User: The target is a bacterial alanine–glyoxylate transaminase: MDQNGEHLFTGLRELRERHRLIGDVRGSGLMIGCELVTDIGTRQPATQQTAQLIQLCRERGVLIGKGGVDGSVLRIKPPYCITRDDADQILQAIDESLTGLEAVV

The starting antibody Fv, numbered sequentially along each chain, is: VH: EVQLVESGGGLIQPGGSLRLSCSASEFTFSSYAMTWVRQAPGKGLEWVSIIVPGGIAEYADSVKGRFSISRDDSRNTLYLQMNSLRAEDTAVYYCARKKEYIENGNYISYLDIWGQGTMVTVSS VL: QSALTQPPSASGSPGQSVTISCTGTRSDAGDFDYISWYQQHPGKAPKLIISEYSKRASGVPARFSGSKSGNRASLTVSGLQTEDEADYYCSSTFFGTAGEVFGTGTKVTVL

The two are predicted to dock like this:
């Protein structure tokens, strides 16, 4: 894992501390999986929220995909020549999009 | 037309070393992640290693620390350096091209082009 | 747990259909992404036949089809022909990995 890929991975793990939708973050600088859950205790998959998050990130200029049987795992592949600014853009888009999804009506 | 051709297999004693090569043709090699997959005689397929454009690599736990994947984009060639070989490393080794993309929000990947394989036998 | 499980064998007569399952296991979240299928004739390299659960690769006959139901993917070979005798593997990537995971493999015999 290169230095900027480690920054992205660490940043996603830090986002978990601020966002209850993030149930787990695994992987490496080549591919990071970020599982979203609607309840941390039961780890119920956040299928709808994952689809919405991907759309919100796209609106912020960040393309990420989803996987997993229930479609609740973000598949975040860092650009092969990722810069620190690229990693920060990805982290910011995810953070802002999750904040929007977690907002109370 | 698009081809991957492996070479460098052979018979080697336990503890020995061997270097496999995979020559690519008819596509932009430098743009693709490349993979080694092996198959022990009579057994299934087992992922061994991947190297992406830019040279970052990952390995299966069974080979980590012993095998080293590399690429030379100027020669369109993928390599696998195999050290400290064991009997369980006996297999046909295939190189394969990984195709991956996002479509309708879904991450998609698969191995779309495979070489014919090269046999590595580790035996006393 | 993280393995993709396939039946070890299946058989059919020419003209019949054979269906092969590929099942992942996970108790709390999906283990794998989209499933691909590979065909391998004896002594030959694997060849991609299906991606994205159901999308045929270029040049693959329409008698090969794929589907998904929950954590199960299926490959169906209809109108079975003698050249369909081969080993078949499903494959995917798992949560947090960059490498492929292959199913246990199914030998299809044409009777």
């Amino acid at each position: 894992m290169d230095q900027n890929g480690e920054h992205l991975f660490t940043g996603l793990r830090e986002l978990r501390e601020r966002h209850r939708l993030i149930g787990d973050v695994r992987g490496s600088g080549l591919m990071i999986g970020c599982e979203l859950v609607t309840d941390i205790g039961t780890r119920q998959p956040a299928t709808q929220q994952t689809a919405q998050l991907i759309q919100l990130c796209r609106e912020r200029g960040v393309l990420i995909g989803k996987g997993g049987v229930d479609g609740s795992v973000l598949r975040i592949k860092p650009p092969y020549c990722i810069t620190r600014d690229d990693a920060d853009q990805i982290l910011q888009a995810i953070d802002e999009s999750l904040t929007g999804l977690e907002a109370v009506v | 037309e698009v081809q991957l051709v492996e070479s460098g297999g052979g018979l080697i004693q336990p503890g020995g070393s061997l270097r496999l090569s995979c020559s690519a043709s008819e596509f932009t090699f430098s743009s693709y992640a490349m993979t080694w997959v092996r198959q022990a005689p009579g057994k299934g397929l087992e992922w061994v290693s991947i190297i992406v454009p830019g040279g970052i690599a990952e390995y299966a736990d069974s080979v980590k620390g012993r095998f080293s994947i590399s690429r030379d984009d100027s020669r369109n060639t993928l390599y696998l350096q195999m050290n400290s070989l064991r009997a369980e490393d006996t297999a046909v080794y295939y190189c394969a091209r990984k195709k991956e993309y996002i479509e309708n929000g879904n991450y998609i990947s698969y191995l779309d082009i495979w070489g014919q394989g090269t046999m590595v036998t580790v035996s006393s | 747990q993280s393995a993709l499980t396939q039946p070890p064998s299946a058989s059919g007569s020419p003209g019949q259909s054979v269906t092969i399952s590929c099942t992942g296991t996970r108790s709390d979240a999906g283990d794998f992404d989209y499933i691909s299928w590979y065909q391998q004739h004896p002594g030959k390299a694997p060849k991609l036949i299906i991606s994205e659960y159901s999308k045929r690769a270029s040049g693959v006959p329409a008698r090969f089809s794929g589907s998904k139901s929950g954590n199960r993917a299926s490959l169906t070979v209809s109108g079975l022909q003698t050249e369909d005798e081969a080993d078949y593997y499903c494959s995917s990537t798992f949560f947090g990995t960059a490498g492929e995971v292959f199913g246990t493999g199914t030998k299809v015999t044409v009777l």

Model: Every structure and outcome here is a computed prediction rather than a measurement.

User: The first round is VH G105D/S109A with VL F95W. In CDR-H3, Gly105 hydrogen-bonds backbone to backbone with target Lys66, and Ser109 makes no steady contact. In CDR-L3, Phe95 lies against target Asp24, Arg26, Gly33, Cys34, Glu35 and Val73. Should we expect improvement?

Model: Yes, improvement is expected, and all three mutations carry forward. VH Asp105 keeps the backbone bond and reaches a target helix, touching Ile54 and forming a salt bridge with Arg58. VL Trp95 trades target Cys34 for packing and a backbone hydrogen bond with Arg75. VH Ala109 stays out of contact. The charge pair and larger ring may both help, but their shares cannot be separated.

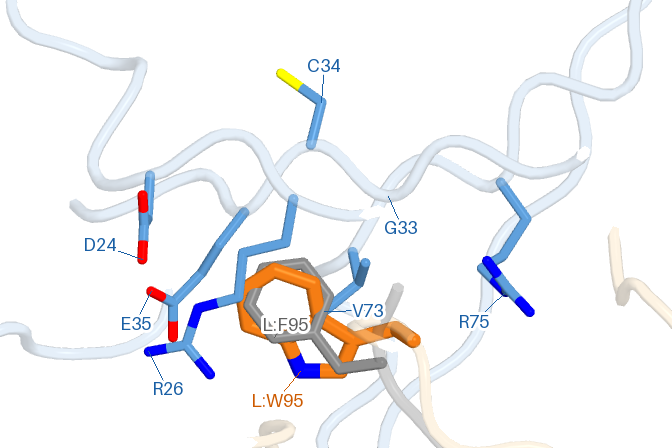
VL F95W near target Asp24, Arg26, Glu35 and Arg75, with the old side chain gray, the new one orange and target residues blue. Throughout, dashed lines are the polar contacts of just the one model drawn; the description keeps to bonds found in a majority of the models.

User: Next is VH Y107L with VL F32E/T93D. VH Tyr107 packs against target Met31 and Arg75 and bonds to Lys66's backbone. VL Phe32, in CDR-L1, has packing and a backbone bond with target Val69, while VL Thr93 grazes Arg75. Does this strengthen binding?

Model: No, predicted binding gets much weaker. VH Leu107 keeps the same partners and VL Asp93 remains peripheral, but VL Glu32 loses the backbone bond. Giving up two aromatic rings may contribute, though no single mutation can be blamed.

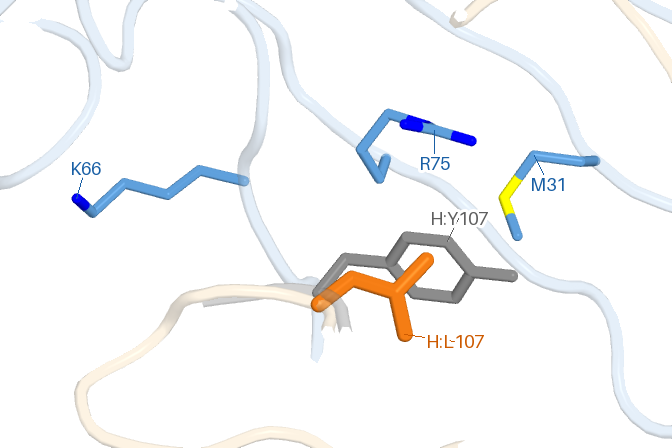
VH Y107L with target Met31, Lys66 and Arg75.

User: VH Asp105 contacts target Ile54, Arg58 and Lys66. Does VH D105L show enhanced affinity over the best design so far?

Model: No, predicted affinity is greatly diminished, and no reliable binding arrangement emerges. Leucine cannot pair with target Arg58. Neither could the original glycine, so hydrophobic bulk is probably an added problem.

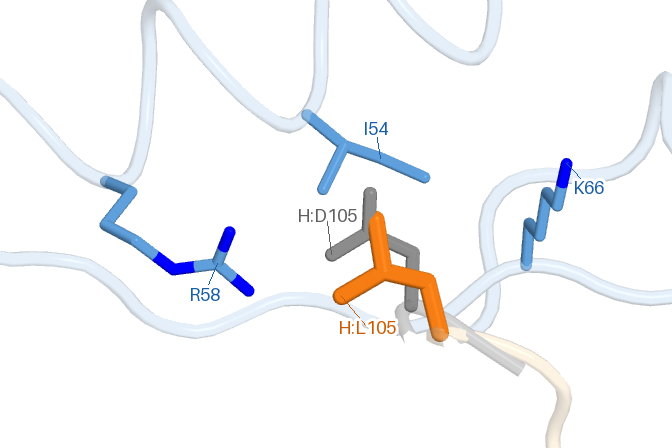
VH D105L with target Ile54, Arg58 and Lys66.

User: VL Gly96 in CDR-L3 only brushes target Arg26 and Gly27. Does VL G96T tighten or loosen the grip?

Model: It loosens the predicted grip. VL Thr96 packs against target Arg26, and CDR-L1 contacts shift: VL Asp28 loses its backbone hydrogen bond to that arginine, while VL Asp31 leaves target Val69 and pairs with the arginine instead. Glycine may leave room that this network needs.

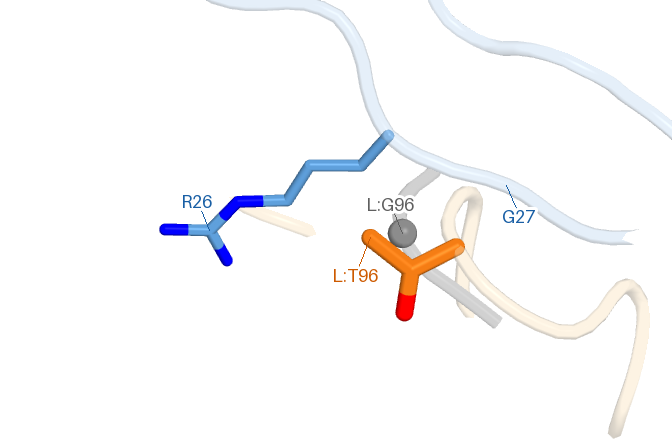
VL G96T with target Arg26 and Gly27.

User: VH Ile102 in CDR-H3 rests on target Leu63, Ile64 and Gly65. Does VH I102D weaken or strengthen binding?

Model: It weakens predicted binding severely, leaving the antibody's placement uncertain. A carboxylate on this nonpolar patch would probably shed water without gaining a charged partner.

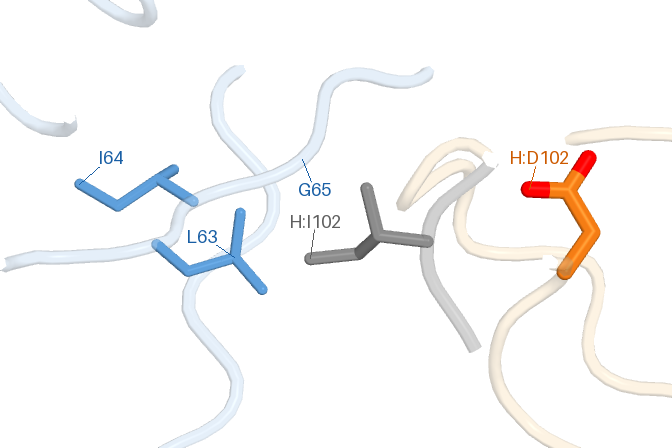
VH I102D, laid onto the earlier design's pose, with target Leu63, Ile64 and Gly65.

User: VH Y107M alone replaces the ring touching target Met31 and Arg75, beside the backbone bond to Lys66. Is it predicted to improve on the best design so far?

Model: No, it is a step backward. Methionine keeps those contacts, although VH Ile102 loses target Ile64 and VL Asp28 loses its bond to target Arg26. A flat, rigid ring may support the interface better than a flexible chain.

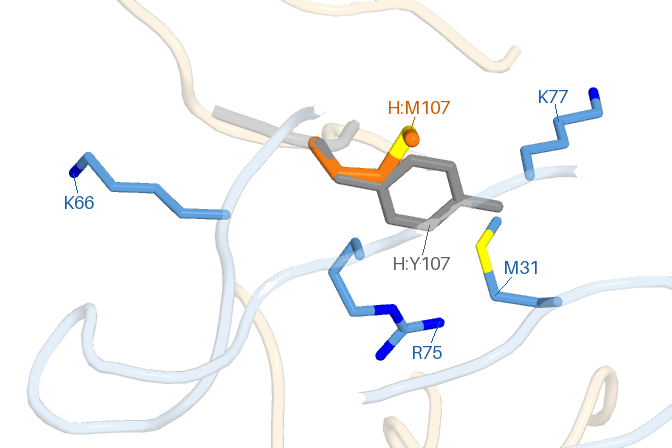
VH Y107M with target Met31, Lys66, Arg75 and Lys77.

User: VL Trp95 spans target Asp24, Arg26, Gly33, Glu35, Val73 and Arg75. If we introduce VL W95T, should we expect improvement?

Model: No, expect a steep decline. Threonine touches only target Arg75 and loses the backbone hydrogen bond to it. It seems too small to cover the strand surface that phenylalanine and tryptophan both reach.

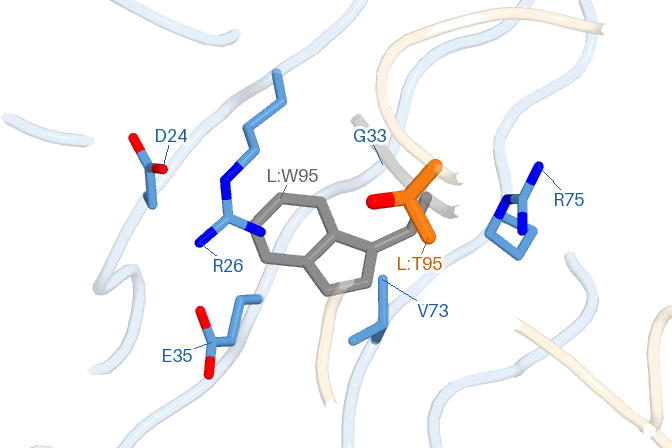
VL W95T with target Asp24, Arg26, Glu35, Val73 and Arg75.

User: VH Glu100 in CDR-H3 currently packs against target Lys77 and hydrogen-bonds to Tyr80. Does VH E100D strengthen binding?

Model: Yes, predicted binding strengthens, and the mutation is kept. Aspartate gives up the bond to target Tyr80 and forms a salt bridge with Lys77. Glutamate made that bridge in the starting design, so the shorter chain may simply hold it more consistently.

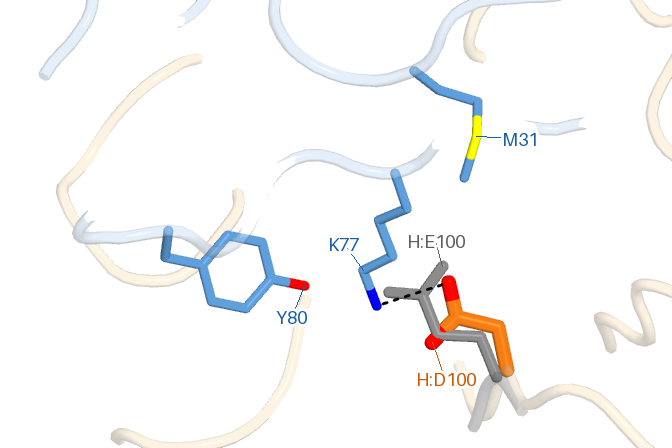
VH E100D with target Met31, Lys77 and Tyr80.

User: Now consider VH N106W/Y107M with VL G30T. VH Asn106 hydrogen-bonds to target Lys66, VH Tyr107 contacts Met31, Lys66 and Arg75, and VL Gly30 skims target Arg26. Is affinity enhanced?

Model: No, predicted affinity is diminished. VH Trp106 exchanges the hydrogen bond for packing on target Lys66, Gly67 and Gly71. VH Met107 keeps its partners, and VL Thr30 grazes target Gly68 and Val69. Since VH Y107M was unfavorable alone, the other mutations' effects remain unclear.

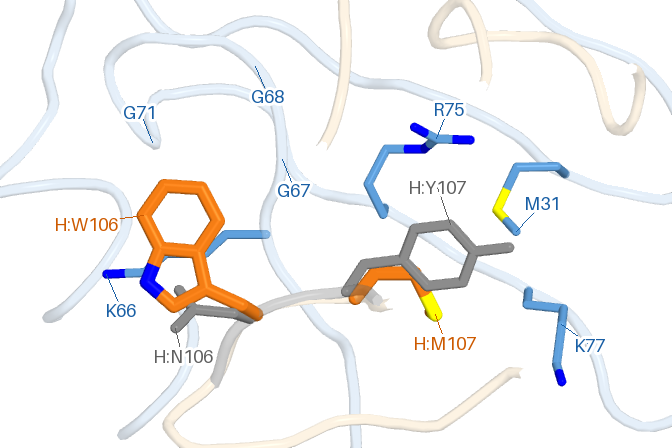
VH N106W/Y107M with target Met31, Lys66, Gly67, Gly71 and Arg75.

User: Next is VH V52I/D100P/D105I. Val52 in CDR-H2 touches target Leu30 and Tyr80, while VH Asp100 and Asp105 pair with target Lys77 and Arg58. Does the grip tighten or loosen?

Model: The predicted grip loosens drastically, with no dependable model of the complex. Removing both salt bridges is a plausible cause, and proline may also distort CDR-H3, but these effects are entangled.

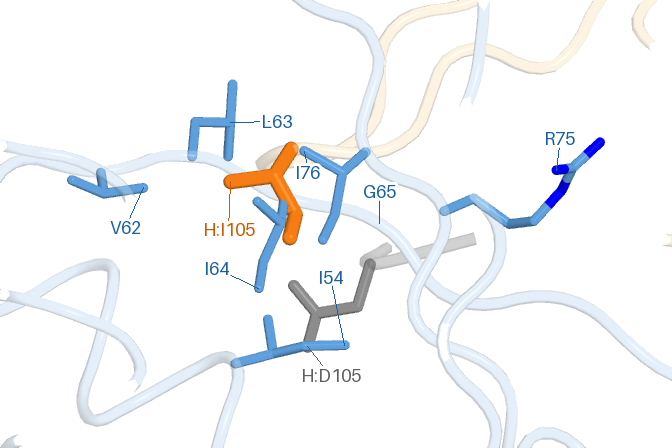
VH D105I, laid onto the earlier design's pose, with target Ile54, Leu63, Ile64 and Gly65.

User: VH D105Y puts a ring where aspartate meets target Ile54, Arg58 and Lys66. Does it weaken or strengthen binding?

Model: It weakens predicted binding greatly. Tyrosine keeps the backbone bond, packs against target Ile54, Gln55, Arg58 and Leu63, and hydrogen-bonds to Arg58. However, the salt bridge disappears and VH Ile102 loses target Leu63. Broader contact apparently cannot replace a compact acid here.

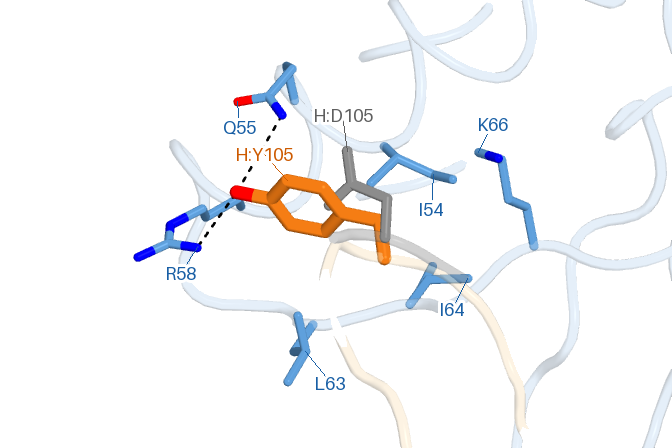
VH D105Y with target Ile54, Gln55, Arg58 and Leu63.

User: VH Asn106 hydrogen-bonds to target Lys66. Is VH N106E predicted to be an improvement?

Model: No, it is a step backward. Glutamate forms a salt bridge with target Lys66, while VL Trp95 loses its backbone bond to target Arg75. The local contacts do not explain the decline, so a new charge pair is no guarantee.

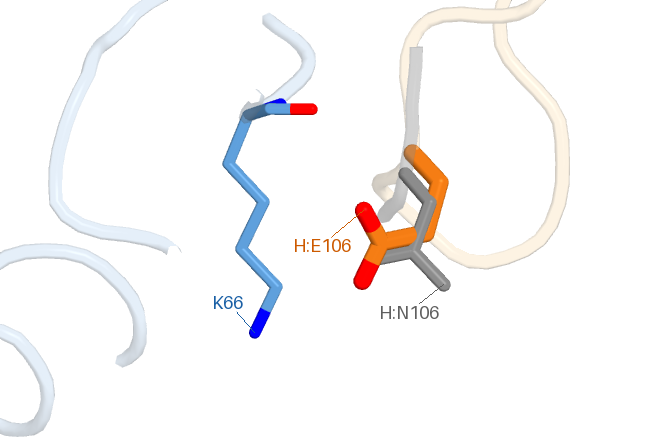
VH N106E with target Lys66.

User: VL Phe32 packs against target Val69 and bonds to its backbone. Should we expect VL F32Y to improve the binder?

Model: No, expect a decline. Tyrosine only grazes target Gly68 and Val69, and the backbone bond is gone. VL Arg26 also loses its salt bridge to target Glu35. The added hydroxyl may shift how CDR-L1 sits.

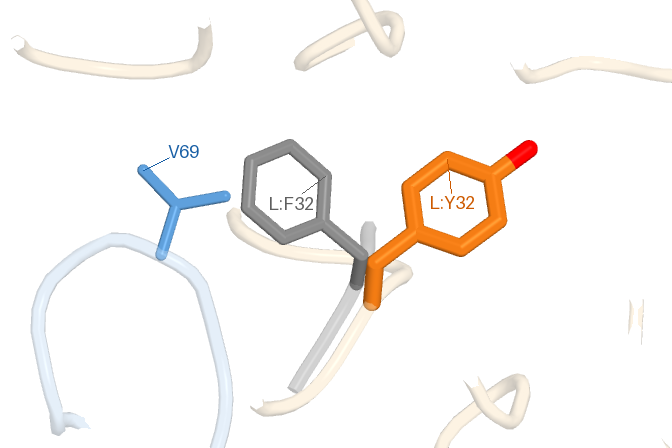
VL F32Y with target Val69.

User: VL Arg26 in CDR-L1 pairs with target Glu35 but lies near the target's positively charged Arg26 and Arg43. Does VL R26P strengthen binding?

Model: No, predicted binding gets much weaker. Proline makes no lasting contact, and VL Asp31 and Phe32 both stop packing against target Val69. Losing the salt bridge and constraining the loop probably outweigh any relief from repulsion.

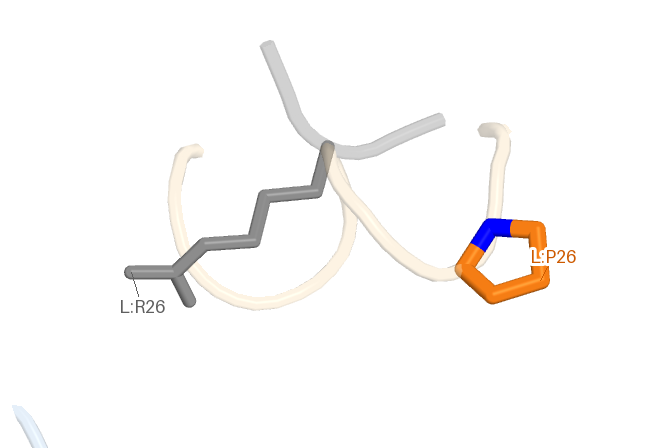
VL R26P, with the old binder laid onto the new pose and no target residue close enough to draw.

User: VH Ala33 in CDR-H1 makes only glancing contact with target Tyr80. Does VH A33D show enhanced affinity?

Model: Yes, predicted affinity is enhanced, making this the best design so far. VH Asp33 joins VH Asp100 in pairing with target Lys77. That extra salt bridge likely outweighs the lost contact between VH Val52 and target Tyr80.

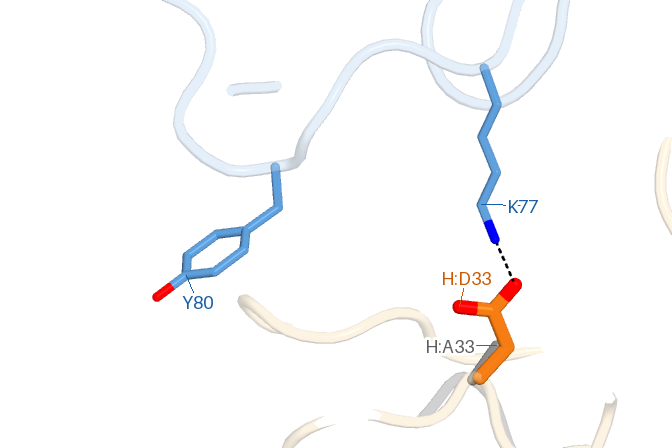
VH A33D with target Lys77 and Tyr80.

User: VL F32P replaces the phenylalanine that has packing and a backbone bond with target Val69. Does it tighten or loosen the grip?

Model: Neither, the predicted grip is essentially unchanged, so phenylalanine stays. Proline preserves both interactions. Glutamate and tyrosine each lost the backbone bond, suggesting that loop placement matters more here than aromaticity.

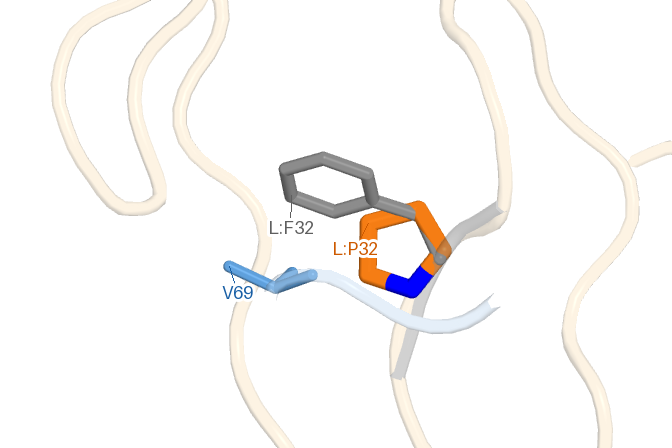
VL F32P with target Val69.

User: Which design is best overall?

Model: The one carrying VH A33D/E100D/G105D/S109A and VL F95W is predicted to bind far better than the start, with a confidently modelled interface.

Its sequence is: VH: EVQLVESGGGLIQPGGSLRLSCSASEFTFSSYDMTWVRQAPGKGLEWVSIIVPGGIAEYADSVKGRFSISRDDSRNTLYLQMNSLRAEDTAVYYCARKKDYIENDNYIAYLDIWGQGTMVTVSS VL: QSALTQPPSASGSPGQSVTISCTGTRSDAGDFDYISWYQQHPGKAPKLIISEYSKRASGVPARFSGSKSGNRASLTVSGLQTEDEADYYCSSTFWGTAGEVFGTGTKVTVL

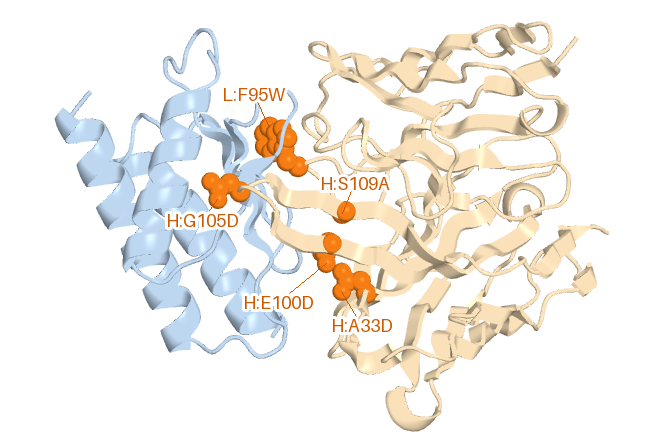
The whole final complex, with the target pale blue, the binder pale orange and side chains that differ from the start as orange spheres.

User: What does this target want from a binder?

Model: The predictions favor short acids facing its basic residues: aspartates at VH 33 and 100 for target Lys77, and at VH 105 for target Arg58. Around these, they favor hydrophobic VH Ile102 on target Leu63 to Gly65, aromatic VH Tyr107 against target Met31 and Arg75, and a large ring at VL 95 across the target's strands.

They also favor keeping VH Asn106 bonded to target Lys66, VL Arg26 paired with target Glu35, and glycine at VL 96. At VL 32, phenylalanine or proline preserves the backbone bond to target Val69.

The changes to avoid, by these predictions, are bulky uncharged residues at VH 105, an acid at VH 102 or 106, loss of the ring at VH 107 or VL 95, and mutations that pull CDR-L1 away from the target.